The target is a CRM domain-containing protein from Verrucomicrobiota.

Target sequence: MSAPLTTRQICDLRGRAQRLEAVLKLGKLGITDGFLKSVNEALDQHELIKIKFADLKDQKRELAPQLATLTTSTLVTLIGNVAVLYRQQADPEKRKVDLD

Starting nanobody, numbered sequentially along the chain: EVQLVESGGGLVQAGGSLRLFCAASGFTVSDSLMAWLRQAPGKRREWVALINSDGNTVYADSVKDRFTISRDNAKNTVSLQMNSLKPEDTAIYFCARGSLLSPDLWGQGTQVTVSS

All structures and outcomes described here are computed predictions of the interface, and none is a laboratory measurement.

The first variant makes the edit N56E in CDR2 of the starting nanobody, which serves as the template until a better design replaces it. Binder N56 hydrogen bonds to the backbone of target T69 and L70, rests against L70 and also hydrogen bonds to T72. Predicted affinity is much lower, and the variant cannot be placed on the target with confidence. Asparagine can donate hydrogen bonds to backbone carbonyls, whereas glutamate cannot and is probably repelled by those exposed at the end of this target helix.

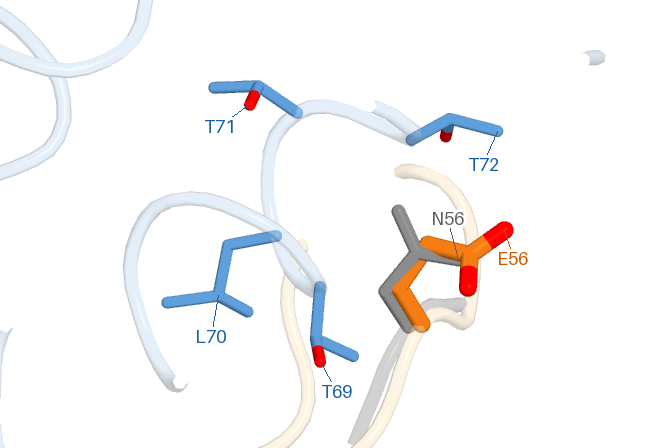
N56E beside target T69, L70, T71 and T72, with the old side chain in gray, the new one in orange and target residues in blue. Here and below, any dashes link polar atoms that lie close in one sampled model; only those that persist from model to model count as bonds in the text.

V58S changes a CDR2 valine that lies against target Q66, T69 and L70. The edit is predicted to be harmful, and no reliable bound arrangement emerges. Serine is smaller and more polar, so it likely covers this face of the helix less well.

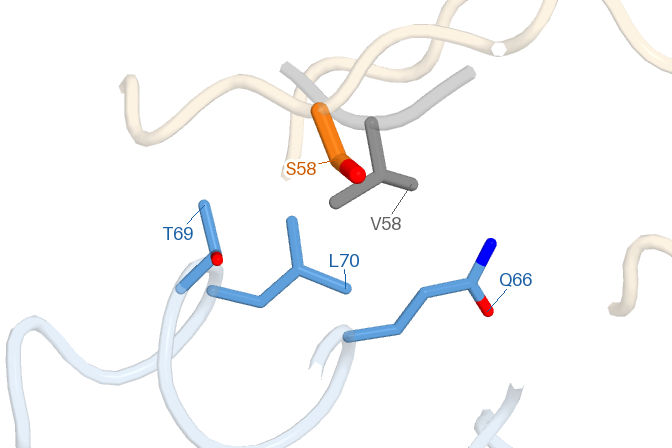
V58S with target Q66, T69 and L70.

In CDR3, S99T adds a methyl group to a serine in contact with target T32. Predicted affinity is lower than for the template. The placement is too uncertain to assign new contacts, though a branched side chain may fit poorly at this point in the loop.

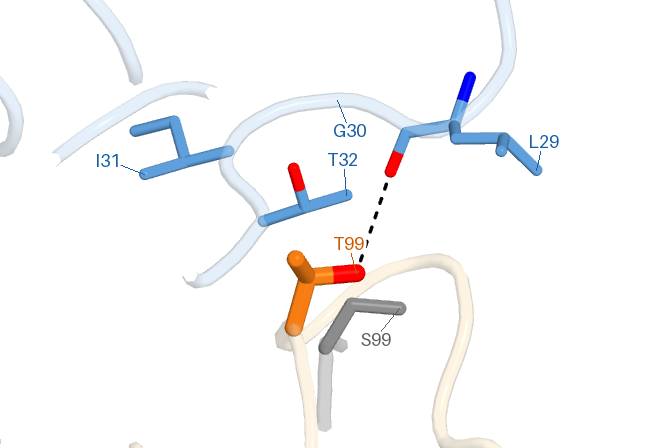
S99T near target L29, G30, I31 and T32.

G98L gives a side chain to a CDR3 glycine that only grazes target I31, T32 and D33. This is predicted to be very harmful, and the binding mode becomes uncertain. Glycine may be needed because there is little room here, or because the loop uses backbone angles that other residues adopt poorly.

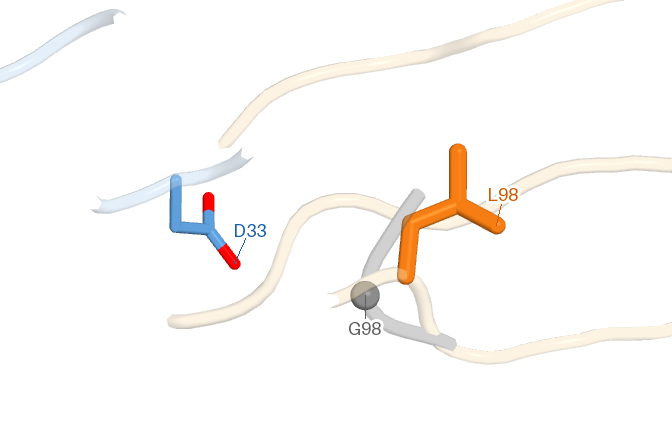
G98L laid onto the template's pose, with target D33.

N52E replaces a CDR2 asparagine that touches target L70 and hydrogen bonds to its backbone. The variant has much lower predicted affinity and no dependable modelled complex. As at binder position 56, the likely cost is the exchange of a hydrogen bond donor for a negative charge near the target backbone.

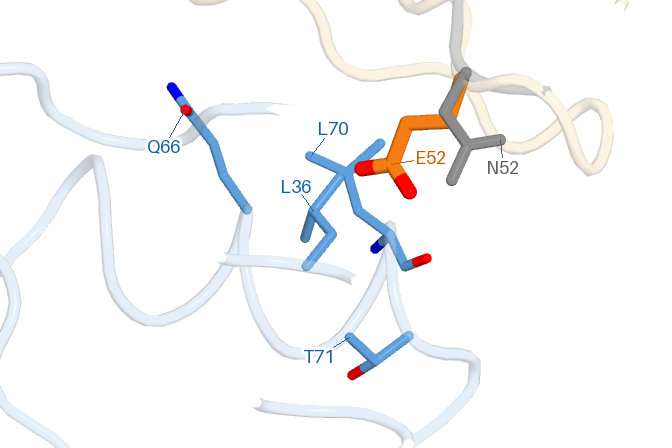
N52E superimposed on the template's pose, with target L36, Q66, L70 and T71.

S99P puts proline in place of the binder serine that meets target T32. The change is predicted to be harmful, and its contacts cannot be read with confidence. Proline removes the hydroxyl and restricts the backbone, but threonine keeps a hydroxyl and also fares worse, so the size and flexibility of serine may be what matter.

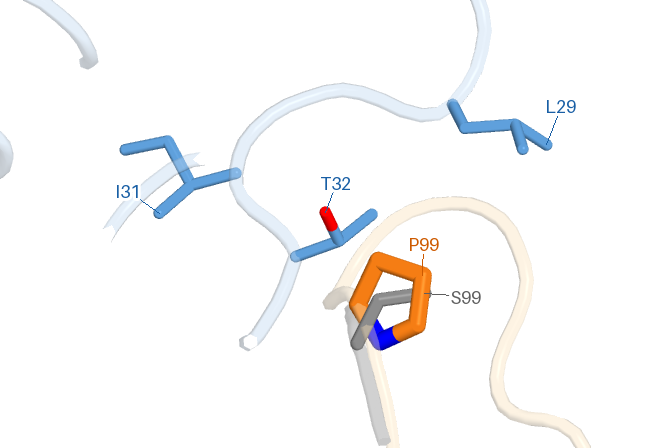
S99P beside target L29, I31 and T32.

The next variant combines V58A and S99A, trimming the valine on target Q66, T69 and L70 and the serine on target T32. Predicted affinity is lower, with no well-defined placement. Reduced packing at position 58 would agree with V58S, although the effects of the two edits cannot be separated.

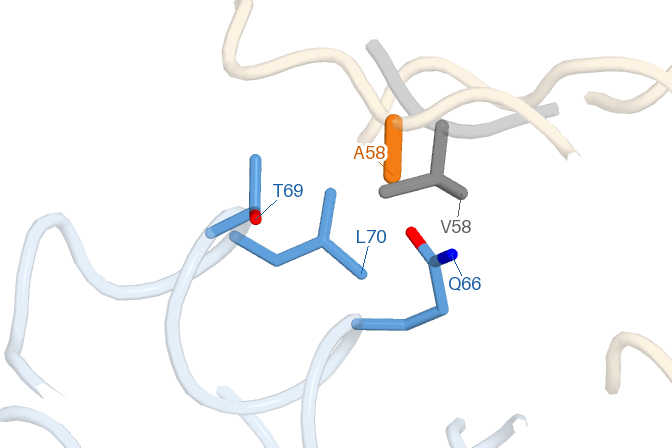
V58A with target Q66, T69 and L70.

S32P and G98F are made together. Binder S32, in CDR1, only brushes target D33, and G98 has marginal contact with target I31, T32 and D33. The pair is predicted to be very harmful and yields no trustworthy complex. Phenylalanine may crowd position 98, as leucine seems to, but proline could also distort CDR1.

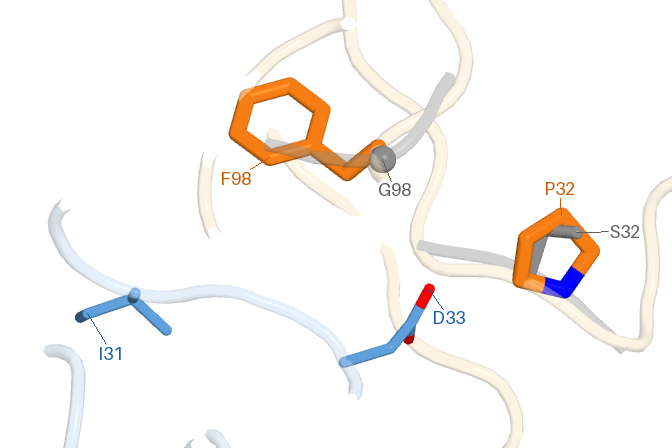
S32P and G98F laid onto the template's pose, with target I31 and D33.

Another pair joins S32T, at the edge of target D33, with L101T, which replaces a CDR3 leucine lying against target L29 and L56. Predicted affinity is higher, and this variant becomes the template. Binder T32 still makes little contact with target D33, while T101 retains the packing on target L56 but not on L29. These contacts do not explain the gain, and neither edit can be credited alone.

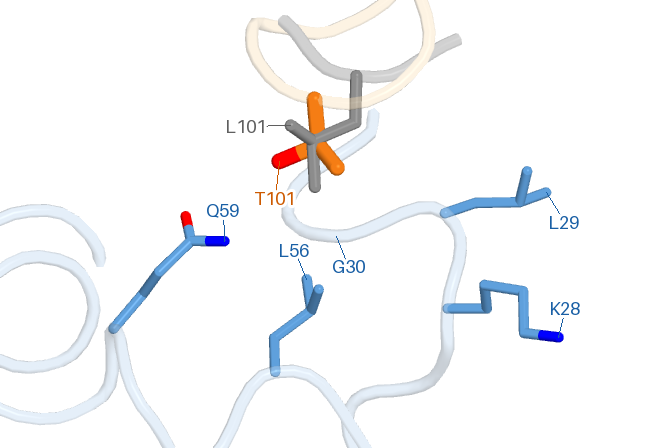
L101T among target K28, L29, G30, L56 and Q59.

On this template, L100Y changes a CDR3 leucine that scarcely reaches target Q66. The edit is predicted to be helpful and is carried forward. Y100 both packs against Q66 and hydrogen bonds to it, as suits a residue with a broad ring and a polar tip. This probably outweighs two packing contacts lost elsewhere, those of binder L33 with target T32 and of binder L50 with target L70.

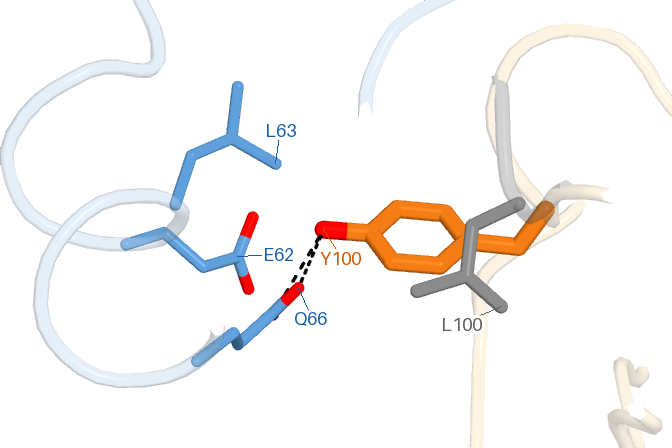
L100Y beside target E62, L63 and Q66.

L33Y enlarges a CDR1 residue whose backbone hydrogen bonds to target D33. Predicted affinity is much lower, so the template keeps L33. Y33 nevertheless preserves the backbone bond and packs against target I31, T32 and L70, and binder T101 gains a hydrogen bond to the backbone of target L29. The contacts leave the loss unexplained. Fitting the ring may introduce strain, and added contacts evidently do not guarantee a better prediction.

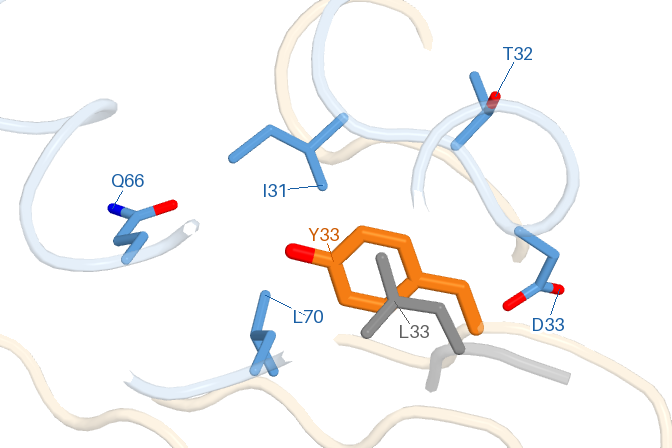
L33Y with target I31, T32, D33, Q66 and L70.

Y100D and T101S together alter the tyrosine that touches and hydrogen bonds to target Q66 and the threonine that rests on target L56. The combination is predicted to be very harmful, leaving the bound position unresolved. Both side chains shrink, and aspartate may also be repelled by target E62, so either edit could contribute.

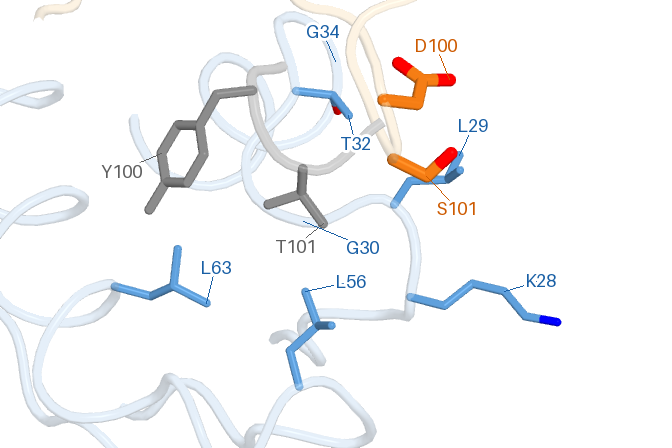
Y100D and T101S overlaid on the template's pose, with target residues including L29, T32, L56 and L63.

L33P introduces proline where the binder backbone hydrogen bonds to target D33. The result is a much lower predicted affinity, without a credible docked structure. Proline has no backbone amide hydrogen to donate, so it probably breaks that bond and may reshape CDR1 as well.

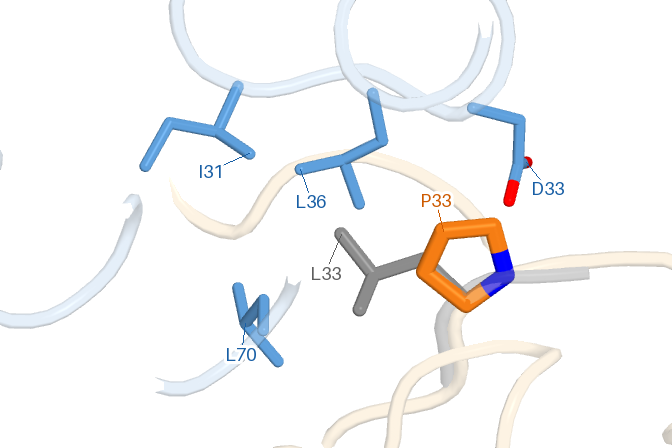
L33P laid onto the template's pose, with target I31, D33, L36 and L70.

T101P replaces the CDR3 threonine in contact with target L56. The edit is predicted to be harmless but brings no clear gain, and the template retains T101. P101 lies against target L56 and Q59. Elsewhere, binder N52 gains contact with target L36, the backbone of binder S53 hydrogen bonds to target D33, and binder Y100 forms a backbone-to-backbone bond with target I31. The hydrogen bonds from binder L33 to target D33 and from Y100 to target Q66 are lost, so gains and losses may roughly cancel.

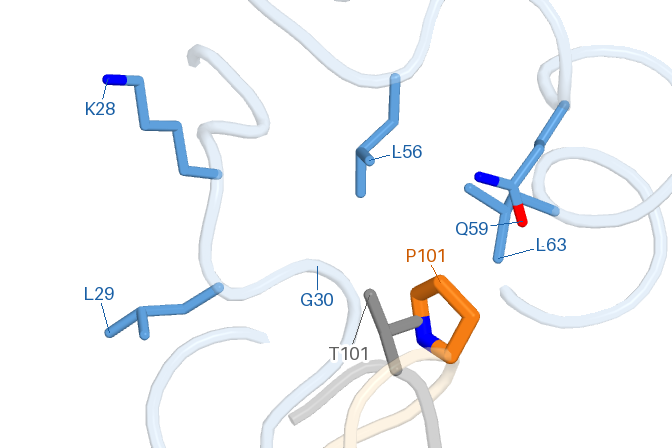
T101P among target K28, L29, G30, L56, Q59 and L63.

G98D places aspartate at the binder glycine that lightly touches target I31, T32 and D33. Predicted affinity is far lower, and no binding geometry can be assigned reliably. Repulsion from D33 is plausible, but uncharged leucine is also predicted to be very harmful here, which points to the loss of glycine itself.

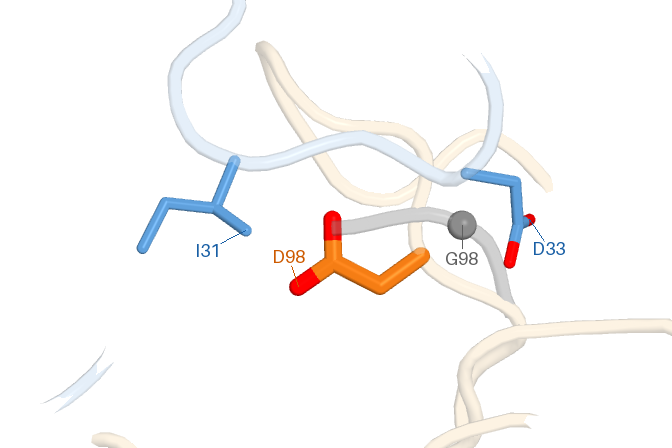
G98D superimposed on the template's pose, with target I31 and D33.

T32R lengthens the binder's CDR1 threonine, which has only glancing contact with target D33. Predicted affinity is much higher, and the edit joins the template. R32 lies against D33 and forms a salt bridge with it. Packing also appears between binder L33 and target L70, binder S99 and target T32, and binder T101 and target L29. Arginine has the reach and positive charge that serine and threonine lack, and the new ion pair may help seat both CDR1 and CDR3.

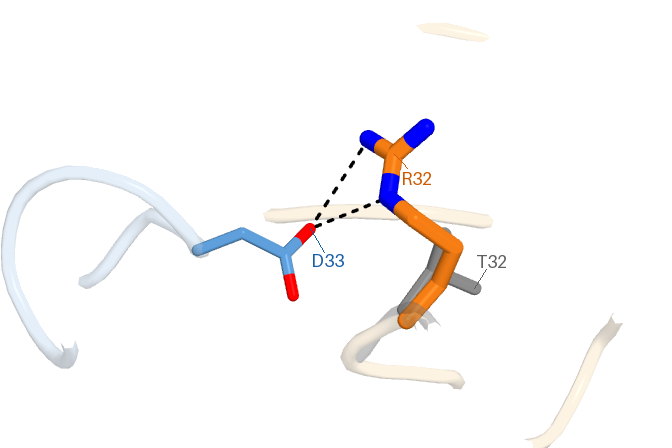
T32R beside target D33.

Y100E exchanges the binder tyrosine that packs and hydrogen bonds at target Q66 for glutamate. This edit is predicted to be very harmful, and the variant has no convincing placement. Losing the ring likely removes packing, while the added negative charge may sit unfavorably near target E62.

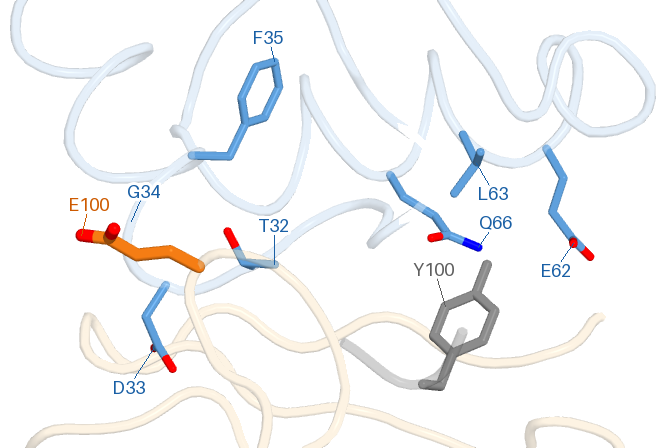
Y100E laid onto the template's pose, with target residues including D33, E62, L63 and Q66.

The best design overall carries S32R, L100Y and L101T relative to the start. Its predicted affinity is much higher than that of the starting nanobody, and its interface is modelled with confidence.

Final sequence: EVQLVESGGGLVQAGGSLRLFCAASGFTVSDRLMAWLRQAPGKRREWVALINSDGNTVYADSVKDRFTISRDNAKNTVSLQMNSLKPEDTAIYFCARGSYTSPDLWGQGTQVTVSS

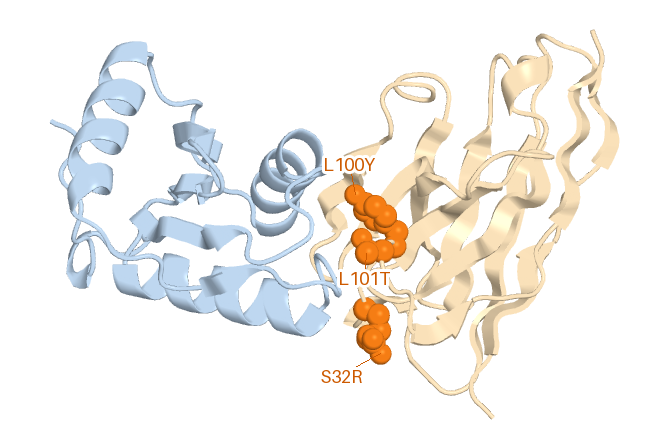
The whole final complex, with the target in pale blue, the binder in pale orange and side chains that differ from the start as orange spheres.

The predictions favor a binder that engages both target D33 and the helix carrying E62, Q66, T69 and L70. At D33, they favor arginine at binder position 32 for a salt bridge, next to a leucine at 33 whose backbone is free to hydrogen bond. Along the helix, binder W47 contacts target E62 and Q66, although its role is untested by any edit. Tyrosine at binder position 100 supplies a ring and a hydrogen bond for target Q66, valine at 58 covers target T69 and L70, and neutral asparagines at 52 and 56 bond to the backbone near the helix end.

In CDR3, the predictions favor glycine at 98 and serine at 99, which in the final model touches target T32 and hydrogen bonds to the backbone of target L29. Binder T101 and S102 add packing on L29, and position 101 accepts either threonine or proline against target L56. The edits to avoid, on these predictions, are acidic residues at binder positions 52, 56, 98 and 100, added bulk at 98, a smaller side chain at 58, threonine or proline at 99, and tyrosine or proline at 33.